# Fitting a nanobody to a proline-rich surface

A surface rich in proline poses a particular chemical problem. Proline has no backbone NH to donate, and its nonpolar ring offers mainly a shape to pack against. Here the rings lie in loops among charged residues, so a binder must cover them without burying charges that have no partner. The target is immunity protein 50 of a polymorphic toxin system from Frondihabitans, or possibly one domain of it. All structures and binding effects below are computed predictions, not measurements.

Target sequence: MNVTAFLADSAETVNGKIYAMGIGWDLLVSPTFPFAFPRVALGVMIHVEWTETDVDHELRVHLETEDGVVIPMTQPDPREPEQRVTAEWGTTFRVGRPPALSPGSEQIVPFSLNVNDLTFPAPGGYSWVIVIDGEVEARLPLKVAVAPQPA

Starting nanobody: QVQLQESGGGLVQAGDSLRLSCAASGRIVSIFFMGWFRQAPGKEREFVAASATTEFYADSVKGRFTISRNNAKNTVYLQMNSLKPEDTAVYYCVALVPEDDEEDGTKYMSLYWGQGTQVTVSS

Predicted starting complex, target first:
């Protein structure tokens, strides 16, 4: 499967369409770390080929540092003696074969994800990893840099 | 499948210092945080300190205990100064470790516990 994806300030999927605002960026800056950012959104368009129809597929998305350290989707509490922390977003999807499409046609399946209160522990390179059926299909780079402090 | 091994416990006198170590081994790609809990006889397990994005301490140990971490060795240390009889407990190491579910590959984080090391502070 081919994947088209982008970062956004917000994104919502309604009736098979992604409604996104504030796309076209891959850089965040902060004067201090750890850096808590209120929202990162992703839009994901999966191009499903004819031979991949009528079968369940699995989409998973997670965030890594350039060194491969997974960043959790929610901030863990070190004082909690028992916890399970979500480190990825995932969903299943399936497309049929509408009568209006000829054999060999591709179909687009849209998804959107909004991650609130995401904490970046350090400046550096990060990558959003998009996995379909256990295979990495796309990576969205995100640079997080130290902002110069005002004089 | 992460194993945590504490060391450095023992019997000391009030006012003494002691340094605990905890090394993580096994199938480890990374560790998100490491920390310490303790359990005195007849009491519930309580939080002591953790090294995460920042350092966290229970109020009862602030200023006396210092947590530090060597990420290259997957090891956390707890320097315990000015020890008191009420610090007597079994000290347990914890680690929050990113993992993949072996069945479906789902990414989650698990909290692992060590076997504990006894610290006894005599008056």

Numbering is sequential along each chain. Initially, binder F32, F33, F37, F47 and F56 gather around target P72, P76, P78, R79 and P81. In CDR3, binder K107 and M109 form backbone hydrogen bonds with target A87 and V85. Each mutant is made from, and compared with, the template, meaning the best design so far.

## S30A and D104S

With S30A in CDR1 and D104S in CDR3, the nanobody is more likely to bind, by the model. Binder A30 rests on target V69 as serine did, and its methyl group plausibly suits that nonpolar neighbor better. Binder positions 104 and 105 lose their backbone hydrogen bonds to target R60, which S104 only grazes. Neither substitution can be credited alone, and both enter the template.

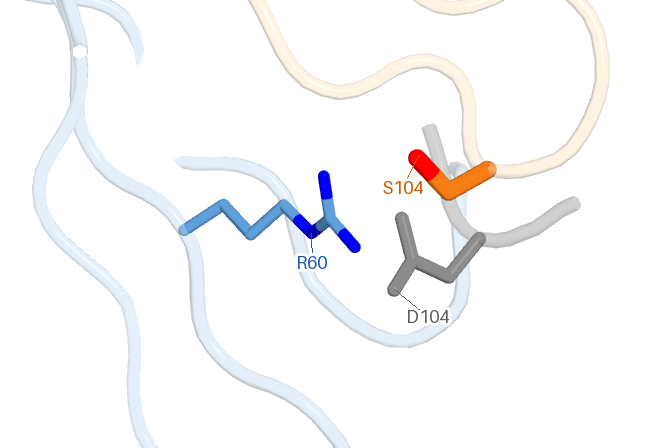
D104S beside target R60, with the old side chain gray, the new one orange and the target residue blue. The close-ups each come from a single predicted structure, whose polar contacts are dashed; the text counts only contacts that most of the models share.

## Y108F and M109R

The model finds the CDR3 mutant carrying Y108F and M109R more likely to bind. The pose shifts: binder Y108 lay against target R84, whereas F108 meets the nonpolar V70, P72, V85 and A87, a reasonable setting for a ring without a hydroxyl. Binder R109 gives up methionine's contacts with target P72 and V85 and hydrogen-bonds to the backbone of target Q83. Binder A30 and F32 also reach target P121. Both substitutions are kept.

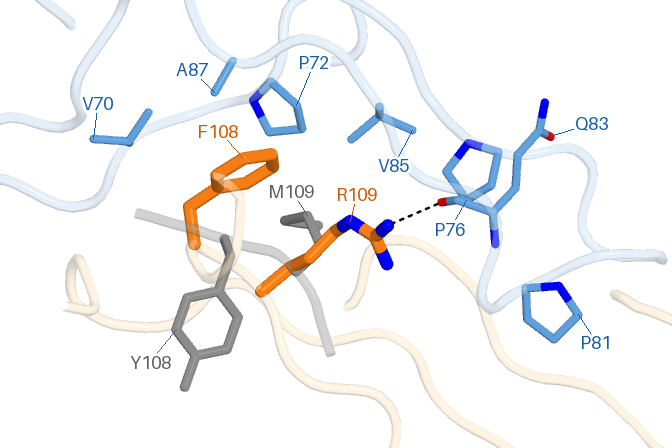
Y108F and M109R among target V70, P72, P76, P81, Q83, V85 and A87, with the old binder laid onto the new pose.

## R109M and L111Y

Combining R109M and L111Y in CDR3 makes binding less likely in the model. Binder M109 trades the hydrogen bond to target Q83 for packing against P72 and V85. Binder L111 touched target P81 and E82, while the larger Y111 touches P81 and V85. As the pose moves, binder A30 and F32 leave target P121, which may be part of the cost. The template is unchanged.

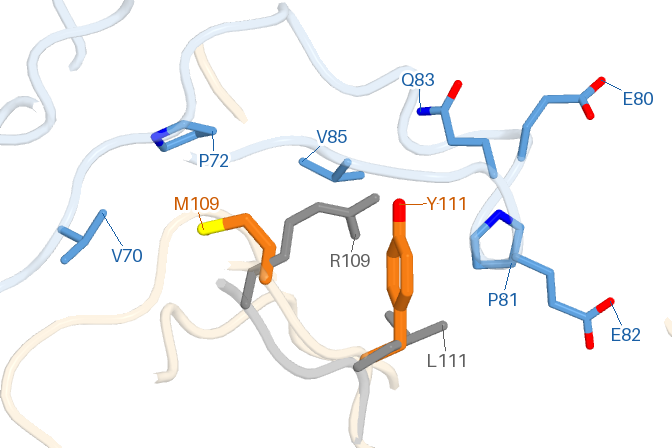
R109M and L111Y near target V70, P72, P81, E82, Q83 and V85, with the old binder superposed on the new pose.

## T106L and L111Y

The CDR3 mutant with T106L and L111Y is predicted to be far less likely to bind. In the template, binder T106 only brushes target R84, and binder L111 lies against target P81 and E82. The mutant cannot be placed reliably, so there are no new contacts to explain the drop. It is set aside.

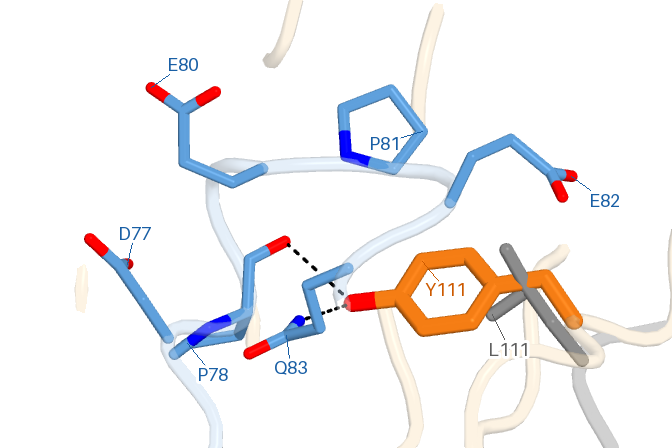
L111Y with target D77, P78, E80, P81, E82 and Q83.

## P98V and R109M

Together, P98V and R109M in CDR3 make the nanobody far more likely to bind, by the model. Binder position 98 moves from target P121 to V69, and binder M109 exchanges the hydrogen bond to target Q83 for contact with P72. Both are nonpolar pairings. Binder K107 gains a salt bridge to target D67, although binder F108 leaves target V70, P72 and V85.

R109M fared poorly alongside L111Y, so its partner seems to matter, but neither substitution is tested alone. This mutant becomes the template.

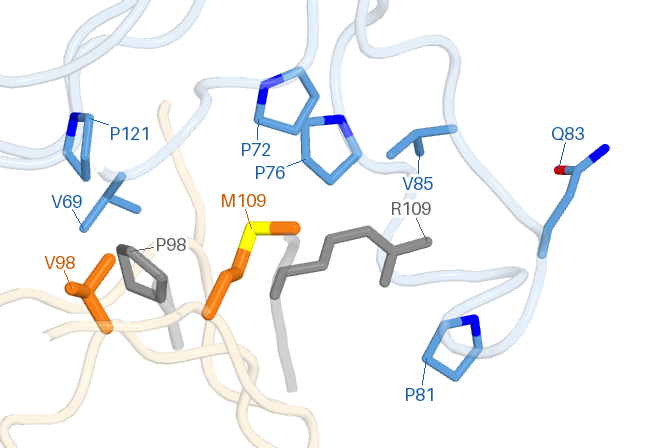
P98V and R109M amid target V69, P72, P76, P81, Q83, V85 and P121.

## F32Y and V98L

F32Y in CDR1 and V98L in CDR3 lower the predicted likelihood of binding. Binder Y32 retains phenylalanine's contacts with target P72, P76, T119 and P121, and binder L98 still meets target V69. The contacts do not explain the loss, though an added hydroxyl or a longer branch may fit this largely nonpolar patch less well. Neither is kept.

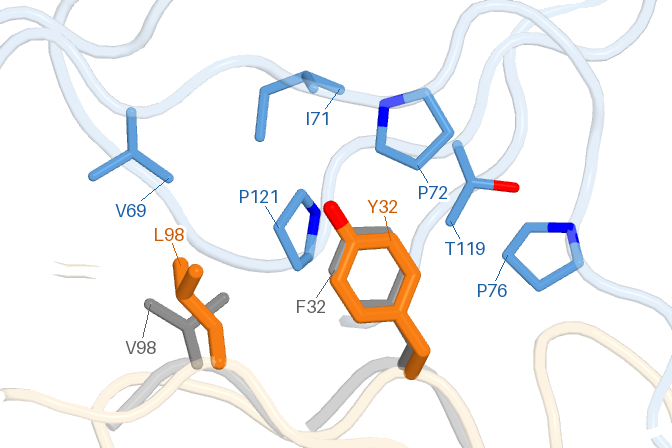
F32Y and V98L with target V69, I71, P72, P76, T119 and P121.

## V29P and F32W

By the model, binding is much less likely with V29P and F32W in CDR1. Binder V29 has no consistent target contact, while binder F32 sits among target P72, P76, T119 and P121. No dependable pose emerges for the mutant. Tryptophan might be too large, or proline might distort the loop. The template stays.

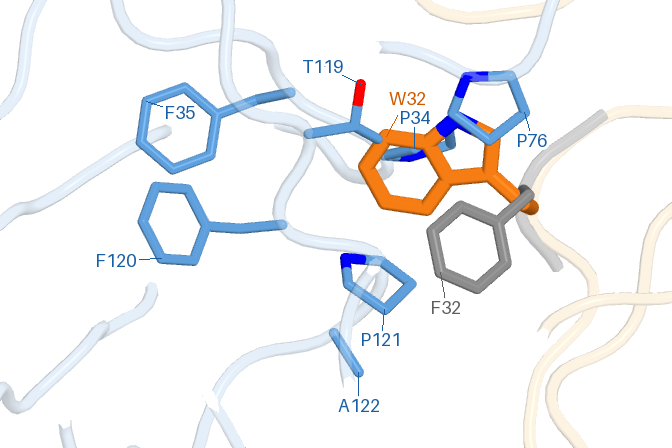
F32W laid onto the template's pose, near target P34, F35, P76, T119, F120, P121 and A122.

## A30I and T53Y

A30I in CDR1 with T53Y in CDR2 gives a mutant that the model considers less likely to bind. Binder I30 touches target P121 as alanine did. Binder Y53 keeps target P34 and A36 but exchanges F35 for Q75. Elsewhere, binder F32 loses target P76 and T119, and the salt bridge to target D67 breaks. The added bulk may disturb the wider fit, and the pair is dropped.

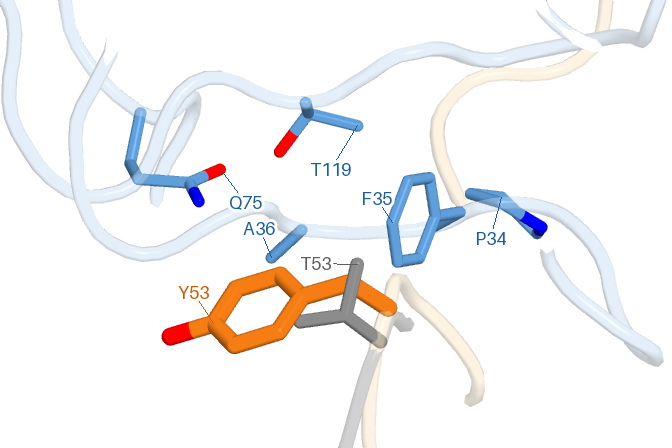
T53Y beside target P34, F35, A36, Q75 and T119.

## A50F and L111V

The predicted chance of binding falls sharply with A50F in CDR2 and L111V in CDR3. Binder A50 normally contacts target P78, and binder L111 contacts target P81 and E82, but the mutant's placement is uncertain. Binder F33, F47 and F56 already surround target P78, so another ring may crowd it. Valine's shorter reach could also contribute. Neither substitution goes forward.

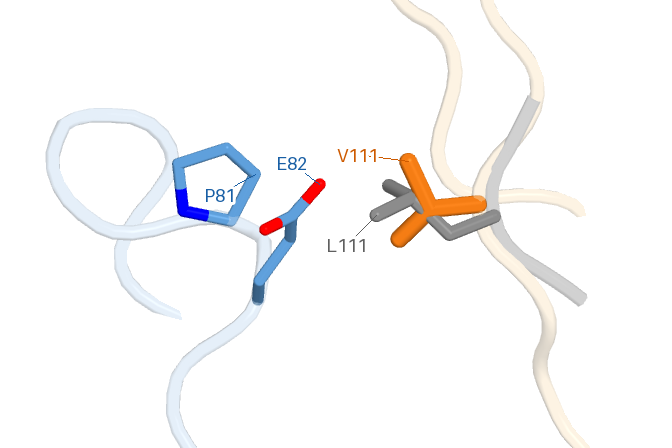
L111V superposed on the template's pose, with target P81 and E82.

## A50W and K107R

Carrying A50W in CDR2 and K107R in CDR3, the nanobody is far less likely to bind, by the model. These positions supply the small contact with target P78 and the salt bridge to target D67, and the mutant has no trustworthy pose. Since arginine retains the positive charge, bulk at binder position 50 is the more natural suspect, though this is an inference. The template stands.

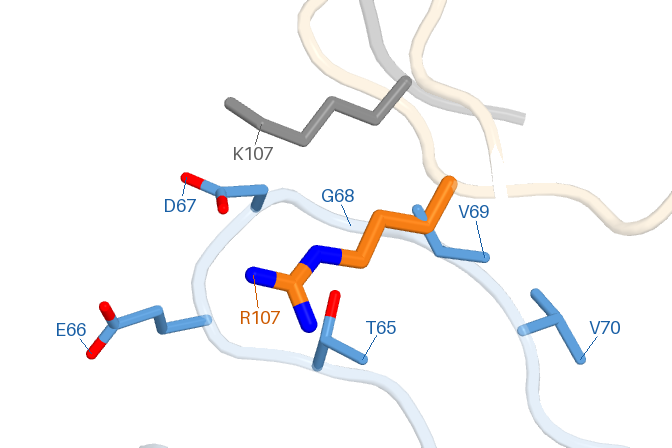
K107R laid onto the template's pose, alongside target T65, E66, D67, G68, V69 and V70.

## I31E and L111A

I31E in CDR1 and L111A in CDR3 leave the nanobody much less likely to bind in the model. Binder I31 skims target P34 and P121, while E31 skims only P121. Binder A111 keeps target P81 but loses E82. The pose shifts, separating binder A30, F32 and F33 from target P121, P76 and P81, respectively. New contacts, such as binder F32 with target I71, apparently fail to compensate. The mutant is discarded.

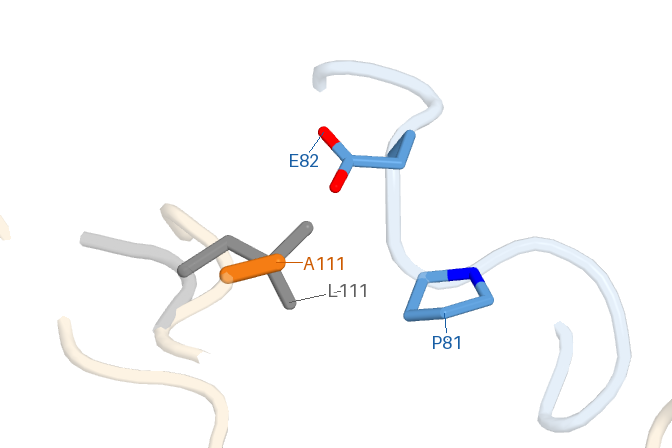
L111A with target P81 and E82, the old binder laid onto the new pose.

## V29P and L111R

The model makes binding far less likely for V29P in CDR1 paired with L111R in CDR3. It finds no reliable arrangement of the complex. Binder L111 adjoins target E82, which makes arginine look attractive, but leucine also covers the nonpolar ring of target P81. Binder V29 has no steady target partner, yet proline there could reshape CDR1, so the cause remains open. The template is retained.

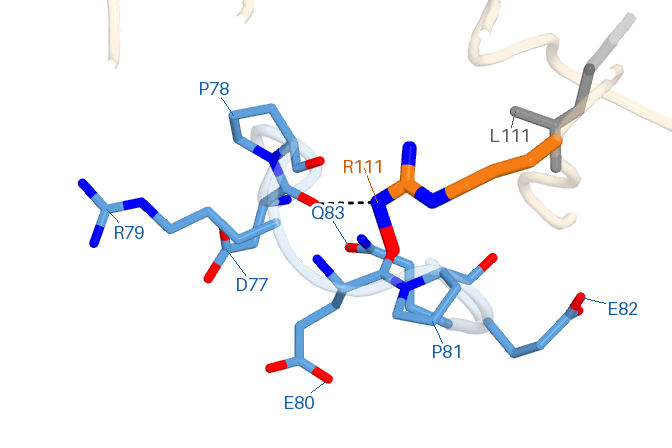
L111R near target D77, P78, R79, E80, P81, E82 and Q83.

## A30L and L111H

With A30L in CDR1 and L111H in CDR3, binding is predicted to be less likely. Binder L30 maintains the contact with target P121, while binder H111 keeps target E82 and loses P81. Binder F47 also leaves target P78, and the salt bridge to target D67 disappears. Poorer coverage of the prolines and the lost charge pair may account for the decline. Neither substitution is adopted.

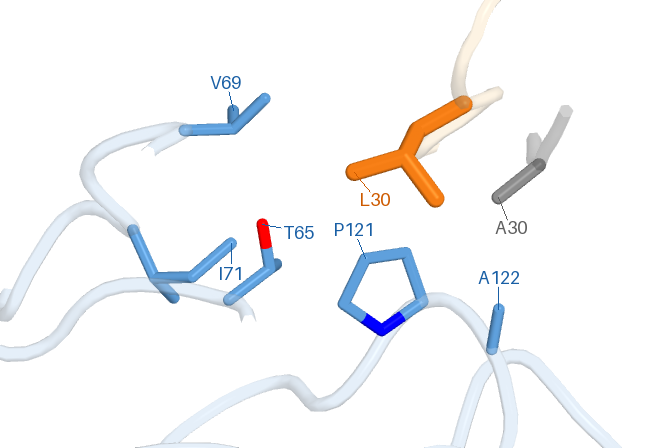
A30L among target T65, V69, I71, P121 and A122.

## A52I and T53K

A52I and T53K, neighbors in CDR2, make the mutant far less likely to bind, by the model. Binder A52 lightly touches target P34 and P78, and binder T53 fits against target P34, F35 and A36. Larger side chains, one of them charged, may not suit this nonpolar spot, but the mutant's pose is too uncertain to tell. The template carries on unchanged.

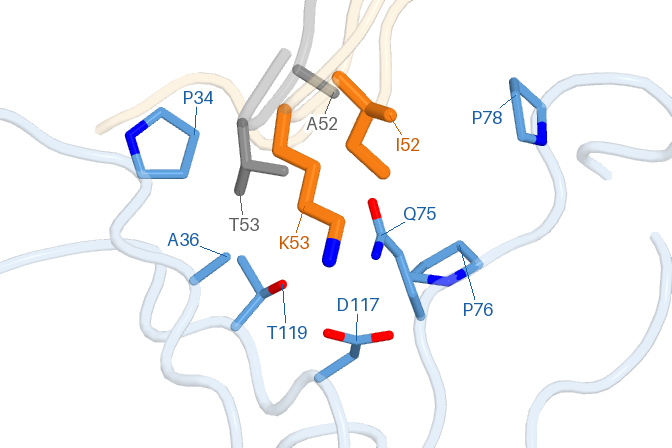
A52I and T53K with target P34, A36, Q75, P76, P78, D117 and T119.

## T53S and F56Y

The CDR2 mutant with T53S and F56Y is about as likely to bind as the template, by the model. Binder S53 keeps target A36 but gives up P34 and F35. Binder Y56 lies against target P78 and R79 just as phenylalanine did. These conservative substitutions appear tolerated together, but they are not carried forward.

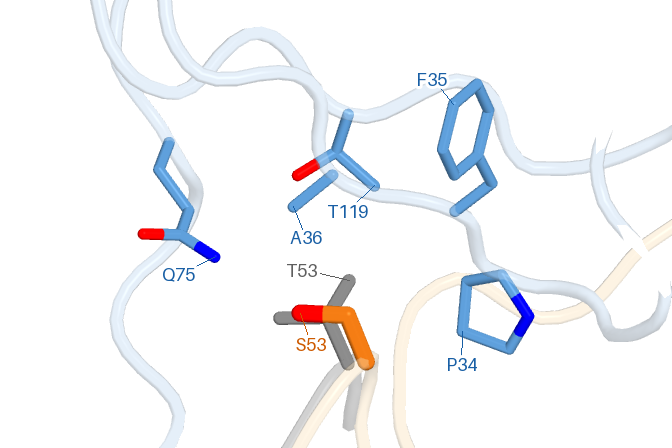
T53S beside target P34, F35, A36, Q75 and T119.

## The resulting design

The best design carries S30A, P98V, D104S and Y108F, with binder position 109 back at its original methionine. By the model, it is far more likely to bind than the starting nanobody, and its interface is predicted with confidence.

Final nanobody: QVQLQESGGGLVQAGDSLRLSCAASGRIVAIFFMGWFRQAPGKEREFVAASATTEFYADSVKGRFTISRNNAKNTVYLQMNSLKPEDTAVYYCVALVVEDDEESGTKFMSLYWGQGTQVTVSS

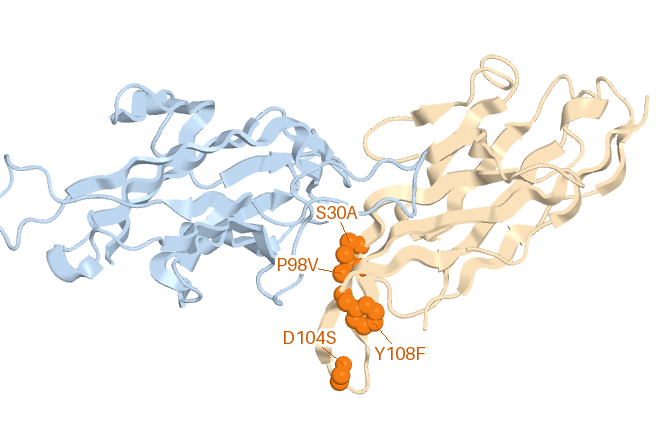
The whole final complex, with the target pale blue, the binder pale orange and the side chains that differ from the start as orange spheres.

## What this target wants from a binder

The predictions favor aromatic and aliphatic cover for the target's prolines. Binder F32 spans target P72, P76 and P121, while binder F33, F37, F47, F56 and W113 surround the target loop at P78 to P81. In CDR3, the favored design places V98 on target V69, M109 on target P72, and L111 on target P81 and E82. Polar contacts complement this packing: binder K107 pairs with target D67, and binder W113 hydrogen-bonds to target E82.

Beside the rings, the predictions favor small side chains: alanine at binder positions 30, 50 and 52, and threonine or serine at 53. They disfavor mutants with bulk at those sites, a larger aromatic at binder position 32, or proline at 29. Every mutant replacing binder L111 also fares worse, whether the replacement is smaller, aromatic or charged. Because the substitutions all come in pairs, these preferences are inferred from patterns, and keeping leucine at 111 has the most repeated support.